Side-chain swaps in an antibody Fv against the Chlamydia UPF0235 protein CPn_0497

The target was the Chlamydia UPF0235 protein CPn_0497, with the sequence: MDDSWILEVKVTPKAKENKIVGFDGQALKVRVTEPPEKGKANDAVISLLAKALSLPKRDVTLIAGETSRKKKFLLPNRVQDIIFSLHIDV

The starting binder was an antibody Fv, with the sequences: VH: EVQLVQSGAEVKKPGSSVKVSCKASGGIFQLSVISWVRQAPGQGLEWMGGIKVLIDRANYAQKFQGRVTITADESTSTAYMELSSLRSEDTAVYYCARKLLGKGPRDIVSWGQGTLVTVSS VL: NFMLTQPHSVSESPGKTVTISCTRSSGSIERKYLYWYQQRPGSAPTTVIYRGNERPSGVPDRFSGSIDSSSNSASLTISGLKTEDEADYYCQSGVRGGTLMVFGGGTKLTVL

Backbone model:
């Protein structure tokens, strides 16, 4: 069984592309093309993270910030090192 | 298994530019960290720069800042290095090298076969 | 901001053991970012050690890597030397998740 950890994400909806931008402090910045209404941006972020990390969507769980630009997602430990590798920009 | 196939050798005149490609097969290309390393005849390995494909972020060695551009195209699983304002001392074999974001076996570096760039008048 | 220093050349007889050193000039050497590459004449480098002491699949177990924190150095040890081990060897250090590769100057191994 894979333990889980919490990723903070800062979302820009209505962007021109779906993209993982990089960290801004402790939060991973992402852009999605979908609007914020009716959970569309949230679904786009889940899809973006799942695709980038080769996870099924059910393993990317929104646990906080459903209506906020700052969100928290529960992710499996097996992808933590991938995401953590984005902190270092050299 | 990951393979990196580079574009063929080139002969260039001083002042021109060269763009070398590095096509990756195997693995998840968007998780690639691709570096470009050159080796002048009889010399050691010299890092030029690299790119984190996932976030489309390139970093460059200070020596090459302003002359080198490193890009990646996810649709073709190909990275590129373009070196401008070529001089005779840029004659070298240019390698791409790749690892994946993460740790453990993802840290294993694979090398392309190399691309000879000859700059002569 | 740091350099890796290797001997220019080493030589040893077939069947014997050789150790190639790699000393970091500033900051602490870190096993998990430390690599050794083998480059035979006319060929691209290949990885023989990653994460300081691990071997990729297909690399013989007579290749080993180690770190000595007190001397701020890494070592590549090749036991049971074979003539095919004659090559240039480079140590390289990077950073976590980064693109940076700092290379040592390389060591020419001659198997006499």
């Amino acid at each position: 069984m894979d333990d889980s950890w919490i990723l903070e994400v800062k979302v820009t909806p209505k962007a021109k592309e779906n993209k993982i931008v990089g960290f801004d402090g402790q939060a991973l910045k992402v852009r999605v093309t979908e609007p914020p209404e009716k959970g569309k941006a949230n679904d786009a972020v889940i899809s973006l993270l799942a695709k980038a990390l080769s996870l099924p969507k059910r393993d990317v769980t929104l646990i906080a910030g459903e209506t906020s630009r700052k969100k928290k997602f529960l992710l499996p430990n097996r992808v933590q090192d991938i995401i953590f590798s984005l902190h270092i920009d050299v | 298994e990951v393979q990196l196939v580079q574009s063929g050798a080139e002969v260039k005149k001083p002042g021109s530019s060269v763009k070398v490609s590095c096509k990756a097969s195997g693995g998840i290309f968007q998780l690639s960290v691709i570096s470009w390393v050159r080796q002048a005849p009889g010399q050691g390995l010299e890092w030029m720069g690299g790119i984190k494909v996932l976030i489309d972020r390139a970093n460059y060695a200070q020596k090459f800042q302003g002359r080198v551009t490193i890009t990646a195209d996810e649709s073709t699983s190909t990275a590129y290095m373009e070196l401008s304002s070529l001089r005779s001392e840029d004659t070298a074999v240019y390698y791409c090298a790749r690892k994946l974001l993460g740790k453990g076996p993802r840290d294993i570096v694979s090398w392309g076969q190399g691309t000879l760039v000859t700059v002569s008048s | 901001n740091f350099m890796l220093t290797q001997p220019h050349s080493v030589s040893e007889s077939p069947g014997k053991t050789v150790t190639i050193s790699c000393t970091r000039s500033s900051g602490s050497i870190e096993r998990k970012y430390l690599y050794w590459y083998q480059q035979r004449p006319g060929s691209a480098p290949t990885t023989v050690i990653y994460r300081g002491n691990e071997r990729p699949s297909g690399v013989p177990d007579r290749f080993s890597g180690s770190i000595d924190s007190s001397s701020n150095s890494a070592s590549l040890t090749i036991s049971g030397l074979k003539t095919e081990d004659e090559a240039d060897y480079y140590c390289q250090s990077g950073v976590r998740g980064g693109t940076l590769m700092v290379f040592g100057g390389g060591t020419k191994l001659t198997v006499l």

Binder residues carry the prefix H: (heavy chain) or L: (light chain), target residues carry none, and numbering is sequential along each chain. All structures and outcomes were computational predictions, and none came from an assay.

The site comprised a strand bearing Ile20 and Val21, helical stretches around Ala52 and from Asp81 to Leu86, and the tail from His87 to Val90. At the start, H:Leu54 and H:Ile55 of CDR-H2 lay against Ile20 and Leu86, CDR-H3 covered Asp81, Ile82, Ser85 and Leu86, and CDR-L3 reached the tail. Each step was made on, and compared with, the best design so far, termed the baseline.

1. Introducing H:L101Y into the binder sharply lowered its predicted affinity. H:Leu101 in CDR-H3 had rested against Ile82, Ser85 and Leu86, whereas the variant could not be placed reliably on the target. The larger, more polar tyrosine probably fitted this helical surface poorly.

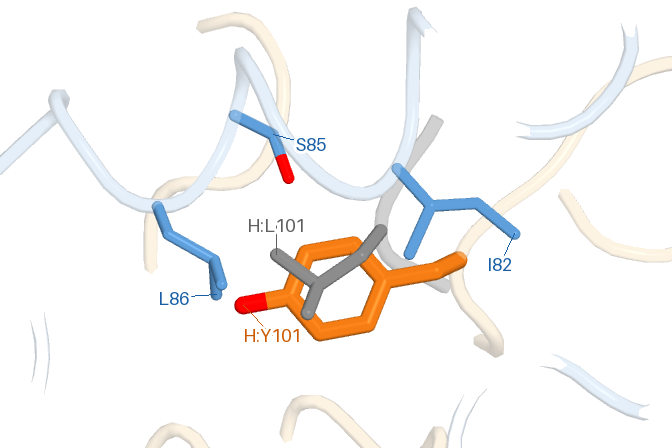
H:L101Y is shown with the old side chain in gray, the new one in orange, and target residues Ile82, Ser85 and Leu86 in blue. The close-ups each come from a single predicted structure, whose polar contacts are dashed; the text goes by what most predictions agree on, which may be fewer bonds.

2. H:K52I with L:E30R appeared to improve modelled binding, and both entered the baseline. In CDR-H2, H:Lys52 had hydrogen-bonded to the Ile88 backbone, while isoleucine only grazed Leu86. In CDR-L1, arginine replaced a glutamate that had no steady contact and formed a salt bridge with Asp89. Backbone hydrogen bonds also arose from L:Arg96 to Asp89 and from L:Gly97 to Ser85. Positive charge plausibly suited the acidic tail, but neither swap was tested alone.

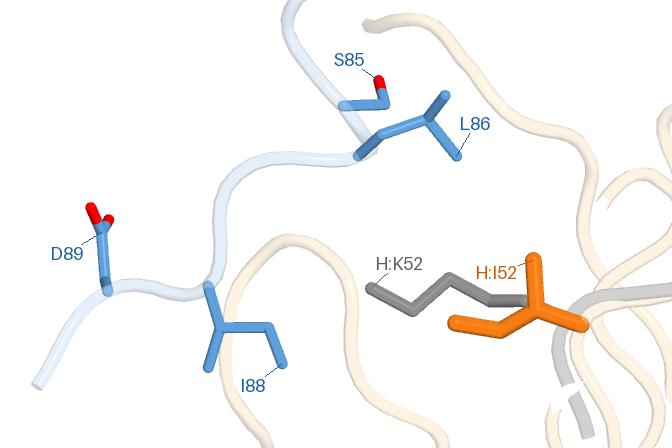
H:K52I is shown with target residues Ser85, Leu86, Ile88 and Asp89.

3. The binder with H:K103P and H:I108V was expected to bind far less avidly than the baseline. Of these CDR-H3 residues, H:Lys103 had lain against Asp81, while H:Ile108 had no lasting target contact. No dependable complex emerged, so new contacts could not explain the loss.

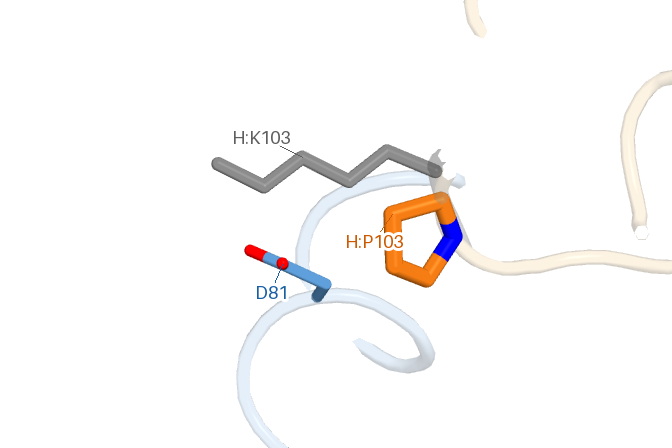
H:K103P is shown with target residue Asp81.

4. The computed verdict on H:L54F with L:R96I was reduced binding. Phenylalanine kept the leucine's contacts with Ile20, Ala52 and Leu86 and added Leu53 and Ile83. In CDR-L3, isoleucine kept the arginine's backbone hydrogen bond and packing with Asp89 but lost the salt bridge. The missing charge or the bulkier ring could have been responsible.

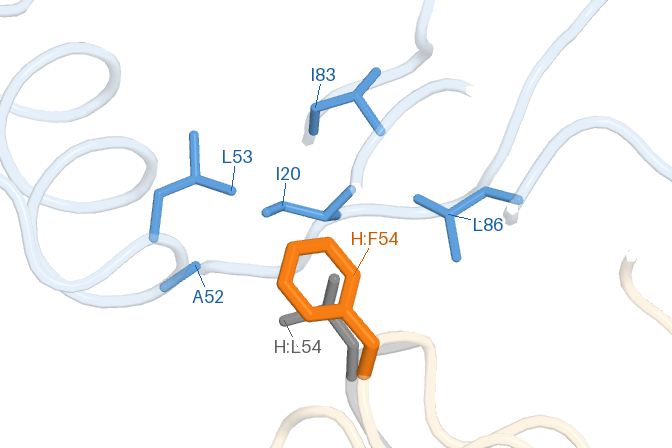
H:L54F is shown among target residues Ile20, Ala52, Leu53, Ile83 and Leu86.

5. Per the model, H:K103P with L:V95G probably lowered affinity. Proline still met Asp81, and glycine in CDR-L3 brushed Asp89 as valine had. H:Ile52 gained contact with Ile88, and L:Arg96 a hydrogen bond to Asp89, but H:Leu101 left Ile82 and L:Gly97 lost its bond to Ser85. A looser hold on the helix may have outweighed gains on the tail.

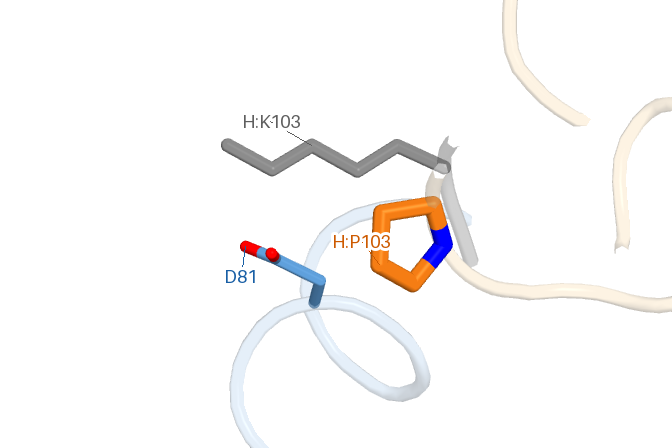
H:K103P appears beside target residue Asp81.

6. In the computational screen, H:L54S with L:R96M was predicted to weaken binding greatly. No reliable bound arrangement was found. Small, polar serine was unlikely to replace leucine against Ile20, Ala52 and Leu86, and neutral methionine could not keep the salt bridge to Asp89, so either swap might have contributed.

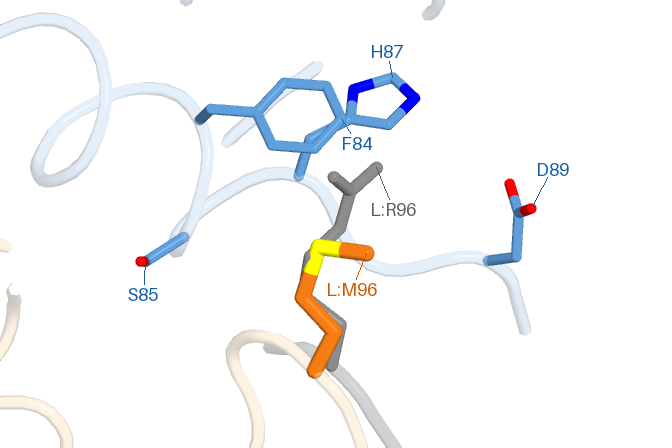
L:R96M is shown with target residues Phe84, Ser85, His87 and Asp89.

7. Introducing H:Q30Y and H:G102Q sharply lowered predicted affinity. H:Gln30 in CDR-H1 had only skimmed Lys51 and Ala52, while the backbone of H:Gly102 in CDR-H3 had hydrogen-bonded to Ser85. The variant's placement was uncertain. Adding a side chain at the glycine may have crowded the helix, although the tyrosine could not be excluded as a cause.

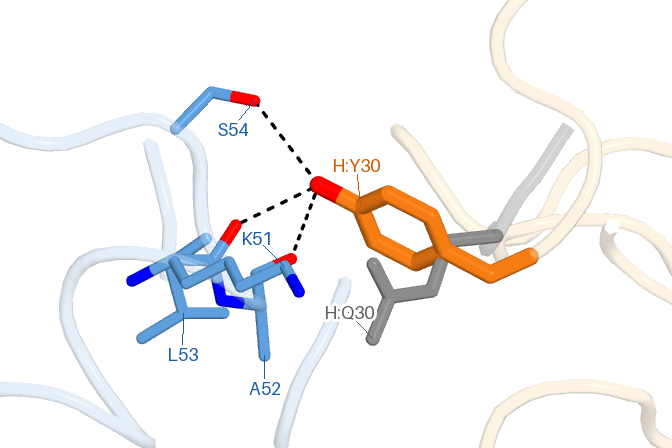
H:Q30Y is shown with target residues Lys51, Ala52, Leu53 and Ser54.

8. H:I55F with H:R106L appeared to impair modelled binding severely. H:Ile55 had nestled among Ile20, Val21 and Leu86, and H:Arg106 in CDR-H3 had leaned on Ile82. The variant gave no trustworthy complex. Both replacements were hydrophobic, suggesting that shape or reach mattered beyond hydrophobicity alone.

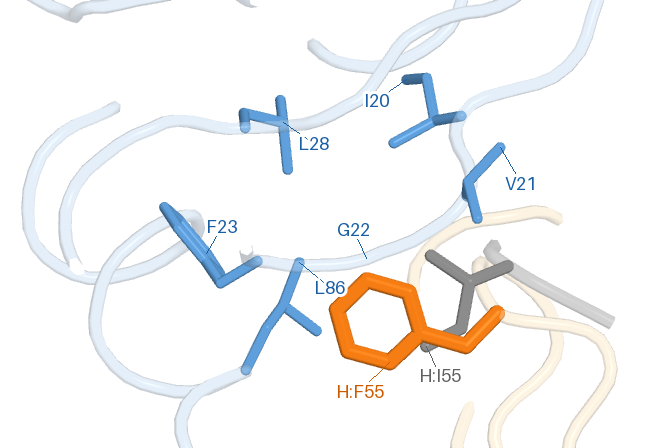
H:I55F is shown among target residues Ile20, Val21, Gly22, Phe23, Leu28 and Leu86.

9. The binder with H:L54I and H:G102A was expected to bind far less avidly than the baseline. Its position was too uncertain to show what became of the leucine's packing or the glycine's bond to Ser85. Isoleucine branches closer to the backbone than leucine, and alanine permits fewer backbone angles than glycine, so either modest change might have disturbed a close fit.

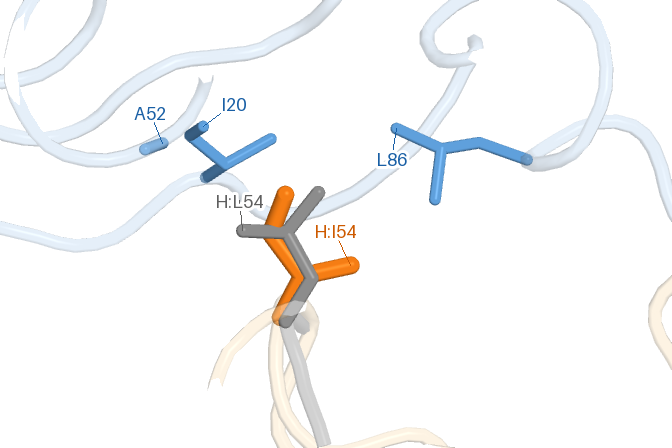
H:L54I is shown with target residues Ile20, Ala52 and Leu86.

10. The computed verdict on H:K103P alone was greatly reduced binding. Lysine had contacted Asp81, and with proline no reliable complex formed. Proline restricts the backbone and may have distorted CDR-H3 beside H:Leu101 and H:Gly102. This swap was sufficient to account for step 3, and the milder loss in step 5 suggested that L:V95G had partly offset it.

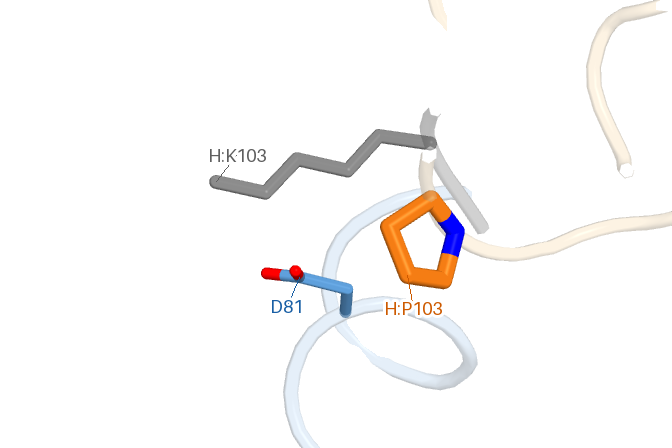
H:K103P is drawn with Asp81 of the target.

11. Per the model, H:Q30H with L:T99V probably boosted affinity, and both joined the baseline. Where glutamine had made only glancing contact, histidine settled against Ala52 and hydrogen-bonded to its backbone, although H:Leu54 lost contact with Ala52 and Leu86. Neither L:Thr99 nor its replacement in CDR-L3 touched the target steadily. The contacts suggested a benefit from histidine, whose ring can both pack and hydrogen-bond, but its share was not isolated.

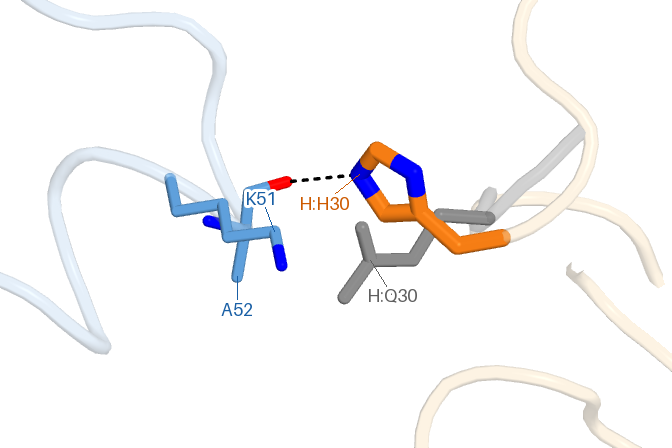
H:Q30H is shown with target residues Lys51 and Ala52.

12. In the computational screen, H:R57V was predicted to weaken binding. H:Arg57 in CDR-H2 had lain against Ile88, whereas valine made no steady contact. H:Leu54 regained Leu86, but L:Gly97 lost a backbone hydrogen bond with His87. Valine probably lacked the length or charge suited to this position.

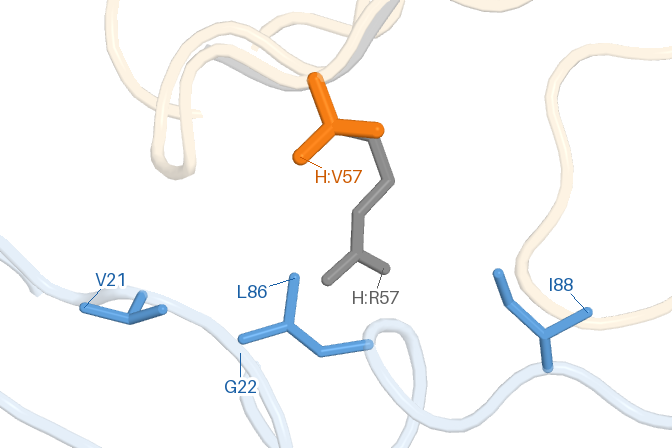
H:R57V is shown with target residues Val21, Gly22, Leu86 and Ile88.

13. Introducing H:K103P into the updated baseline lowered its predicted affinity. Here lysine had formed a salt bridge with Asp81, and proline kept only the packing. Contacts from H:Leu101 to Leu86, H:Gly102 to Ser85 and H:Arg106 to Ile82 also disappeared, while H:Leu54 regained Leu86 and H:Asp56 formed a salt bridge with Lys19. Because proline had also hurt when there was no salt bridge to lose, a distorted CDR-H3 was the likelier common cause.

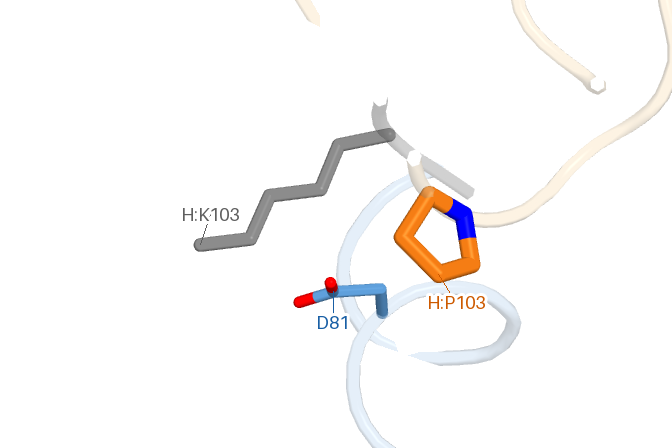
H:K103P is shown next to target residue Asp81.

14. L:V95G alone appeared to improve modelled binding and was carried forward. Glycine, like valine, scarcely reached Asp89, so the benefit seemed indirect. The neighbouring L:Arg96 gained packing against His87 and a hydrogen bond to its backbone, and H:Ile52 met Ile88, while L:Gly97 lost its bond with His87. A smaller, more flexible residue may have let CDR-L3 settle against the tail.

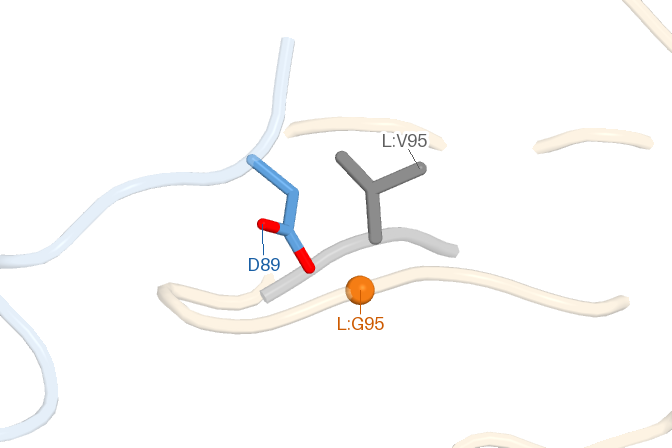
L:V95G is shown with target residue Asp89.

15. The binder with H:I28L and H:L54Y was expected to bind far less avidly than the baseline. H:Ile28 in CDR-H1 had only brushed Ser54, whereas H:Leu54 had rested on Ile20. The variant could not be positioned with confidence. A large ring bearing a hydroxyl may have suited that hydrophobic patch poorly, but the swaps were not separated.

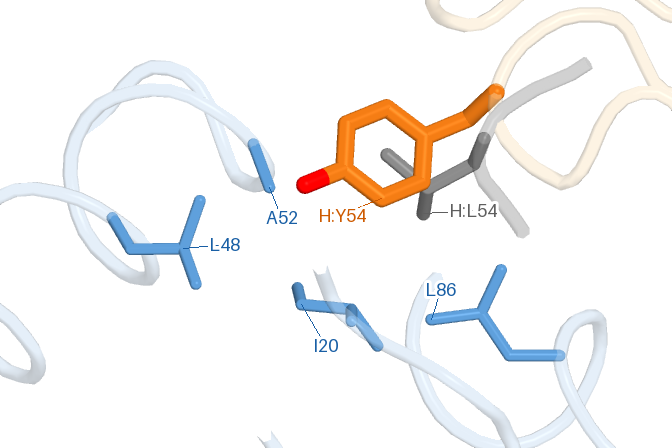
H:L54Y is shown among target residues Ile20, Leu48, Ala52 and Leu86.

16. The computed verdict on H:L54T was greatly reduced binding. Threonine touched Ala52 instead of Ile20, and the adjacent H:Ile55 lost Val21. This single swap suggested that the hold on the strand depended on leucine's hydrophobic reach, which a shorter, polar side chain could not supply.

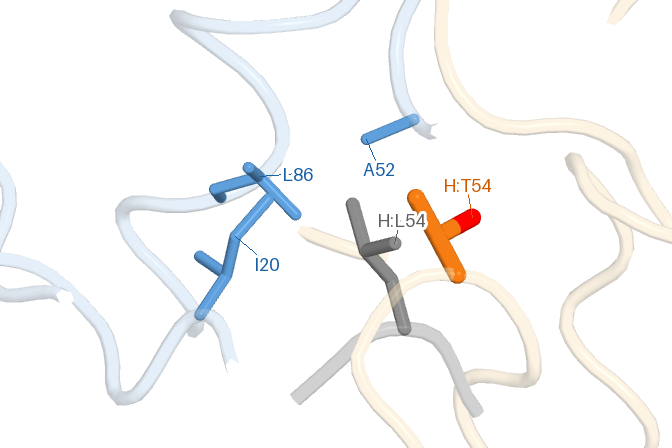
H:L54T is shown with target residues Ile20, Ala52 and Leu86.

17. Per the model, H:R57K probably left affinity about the same, and the baseline was retained. In this baseline the arginine had hydrogen-bonded to the Val21 backbone, while lysine made no steady contact, so that bond seemed dispensable. Together with step 12, this suggested that length or positive charge mattered more than a particular contact.

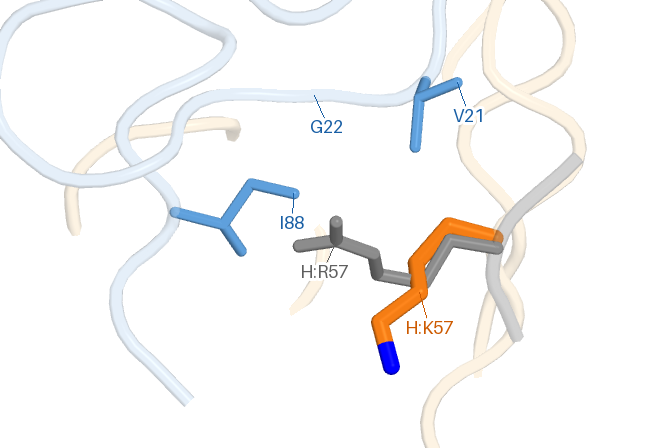
H:R57K is shown with target residues Val21, Gly22 and Ile88.

The best design was that of step 14, which carried H:Q30H, H:K52I, L:E30R, L:V95G and L:T99V. It was predicted to bind far better than the starting Fv, and its interface was modelled with confidence.

Its sequences were: VH: EVQLVQSGAEVKKPGSSVKVSCKASGGIFHLSVISWVRQAPGQGLEWMGGIIVLIDRANYAQKFQGRVTITADESTSTAYMELSSLRSEDTAVYYCARKLLGKGPRDIVSWGQGTLVTVSS VL: NFMLTQPHSVSESPGKTVTISCTRSSGSIRRKYLYWYQQRPGSAPTTVIYRGNERPSGVPDRFSGSIDSSSNSASLTISGLKTEDEADYYCQSGGRGGVLMVFGGGTKLTVL

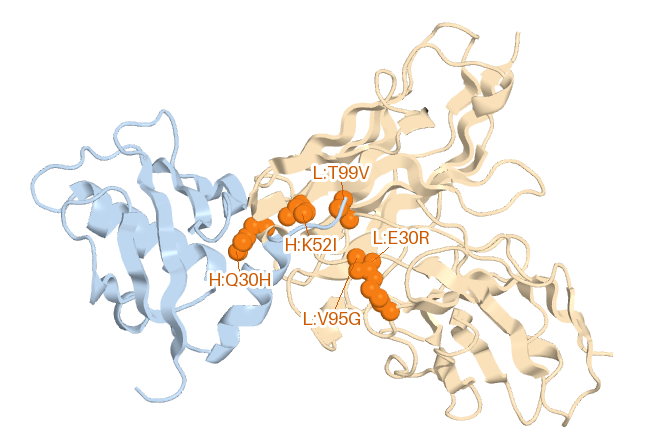
The whole final complex is shown with the target in pale blue, the binder in pale orange, and side chains that differ from the start as orange spheres.

Against this target, the predictions favored an aliphatic core: H:Leu54 on Ile20, H:Ile55 on Ile20, Val21 and Leu86, H:Leu31 on Ile82, and H:Leu101 on Ile82, Ser85 and Leu86. Along the helix they favored keeping CDR-H3 unchanged, with H:Gly102 bonding to Ser85, H:Lys103 beside Asp81 and H:Arg106 against Ile82. At the tail they favored positively charged L:Arg96 on His87 and Asp89, preceded by the small, flexible L:Gly95. H:His30 on Ala52, H:Ile52 on Ile88, L:Arg30 and L:Val99 were supported only as members of pairs, and the last two made no steady contact in the final complex. A long, basic side chain was preferred at H:Arg57, where lysine served about as well.

The predictions argued against tyrosine in place of H:Leu101, proline in place of H:Lys103, valine in place of H:Arg57 and threonine in place of H:Leu54. Every other replacement of H:Leu54, and all those of H:Ile55, H:Gly102, H:Arg106 and L:Arg96, also fared worse, though only paired swaps tested them. Overall, the predictions favored preserving the shape of the hydrophobic core and adjusting the residues around its edge.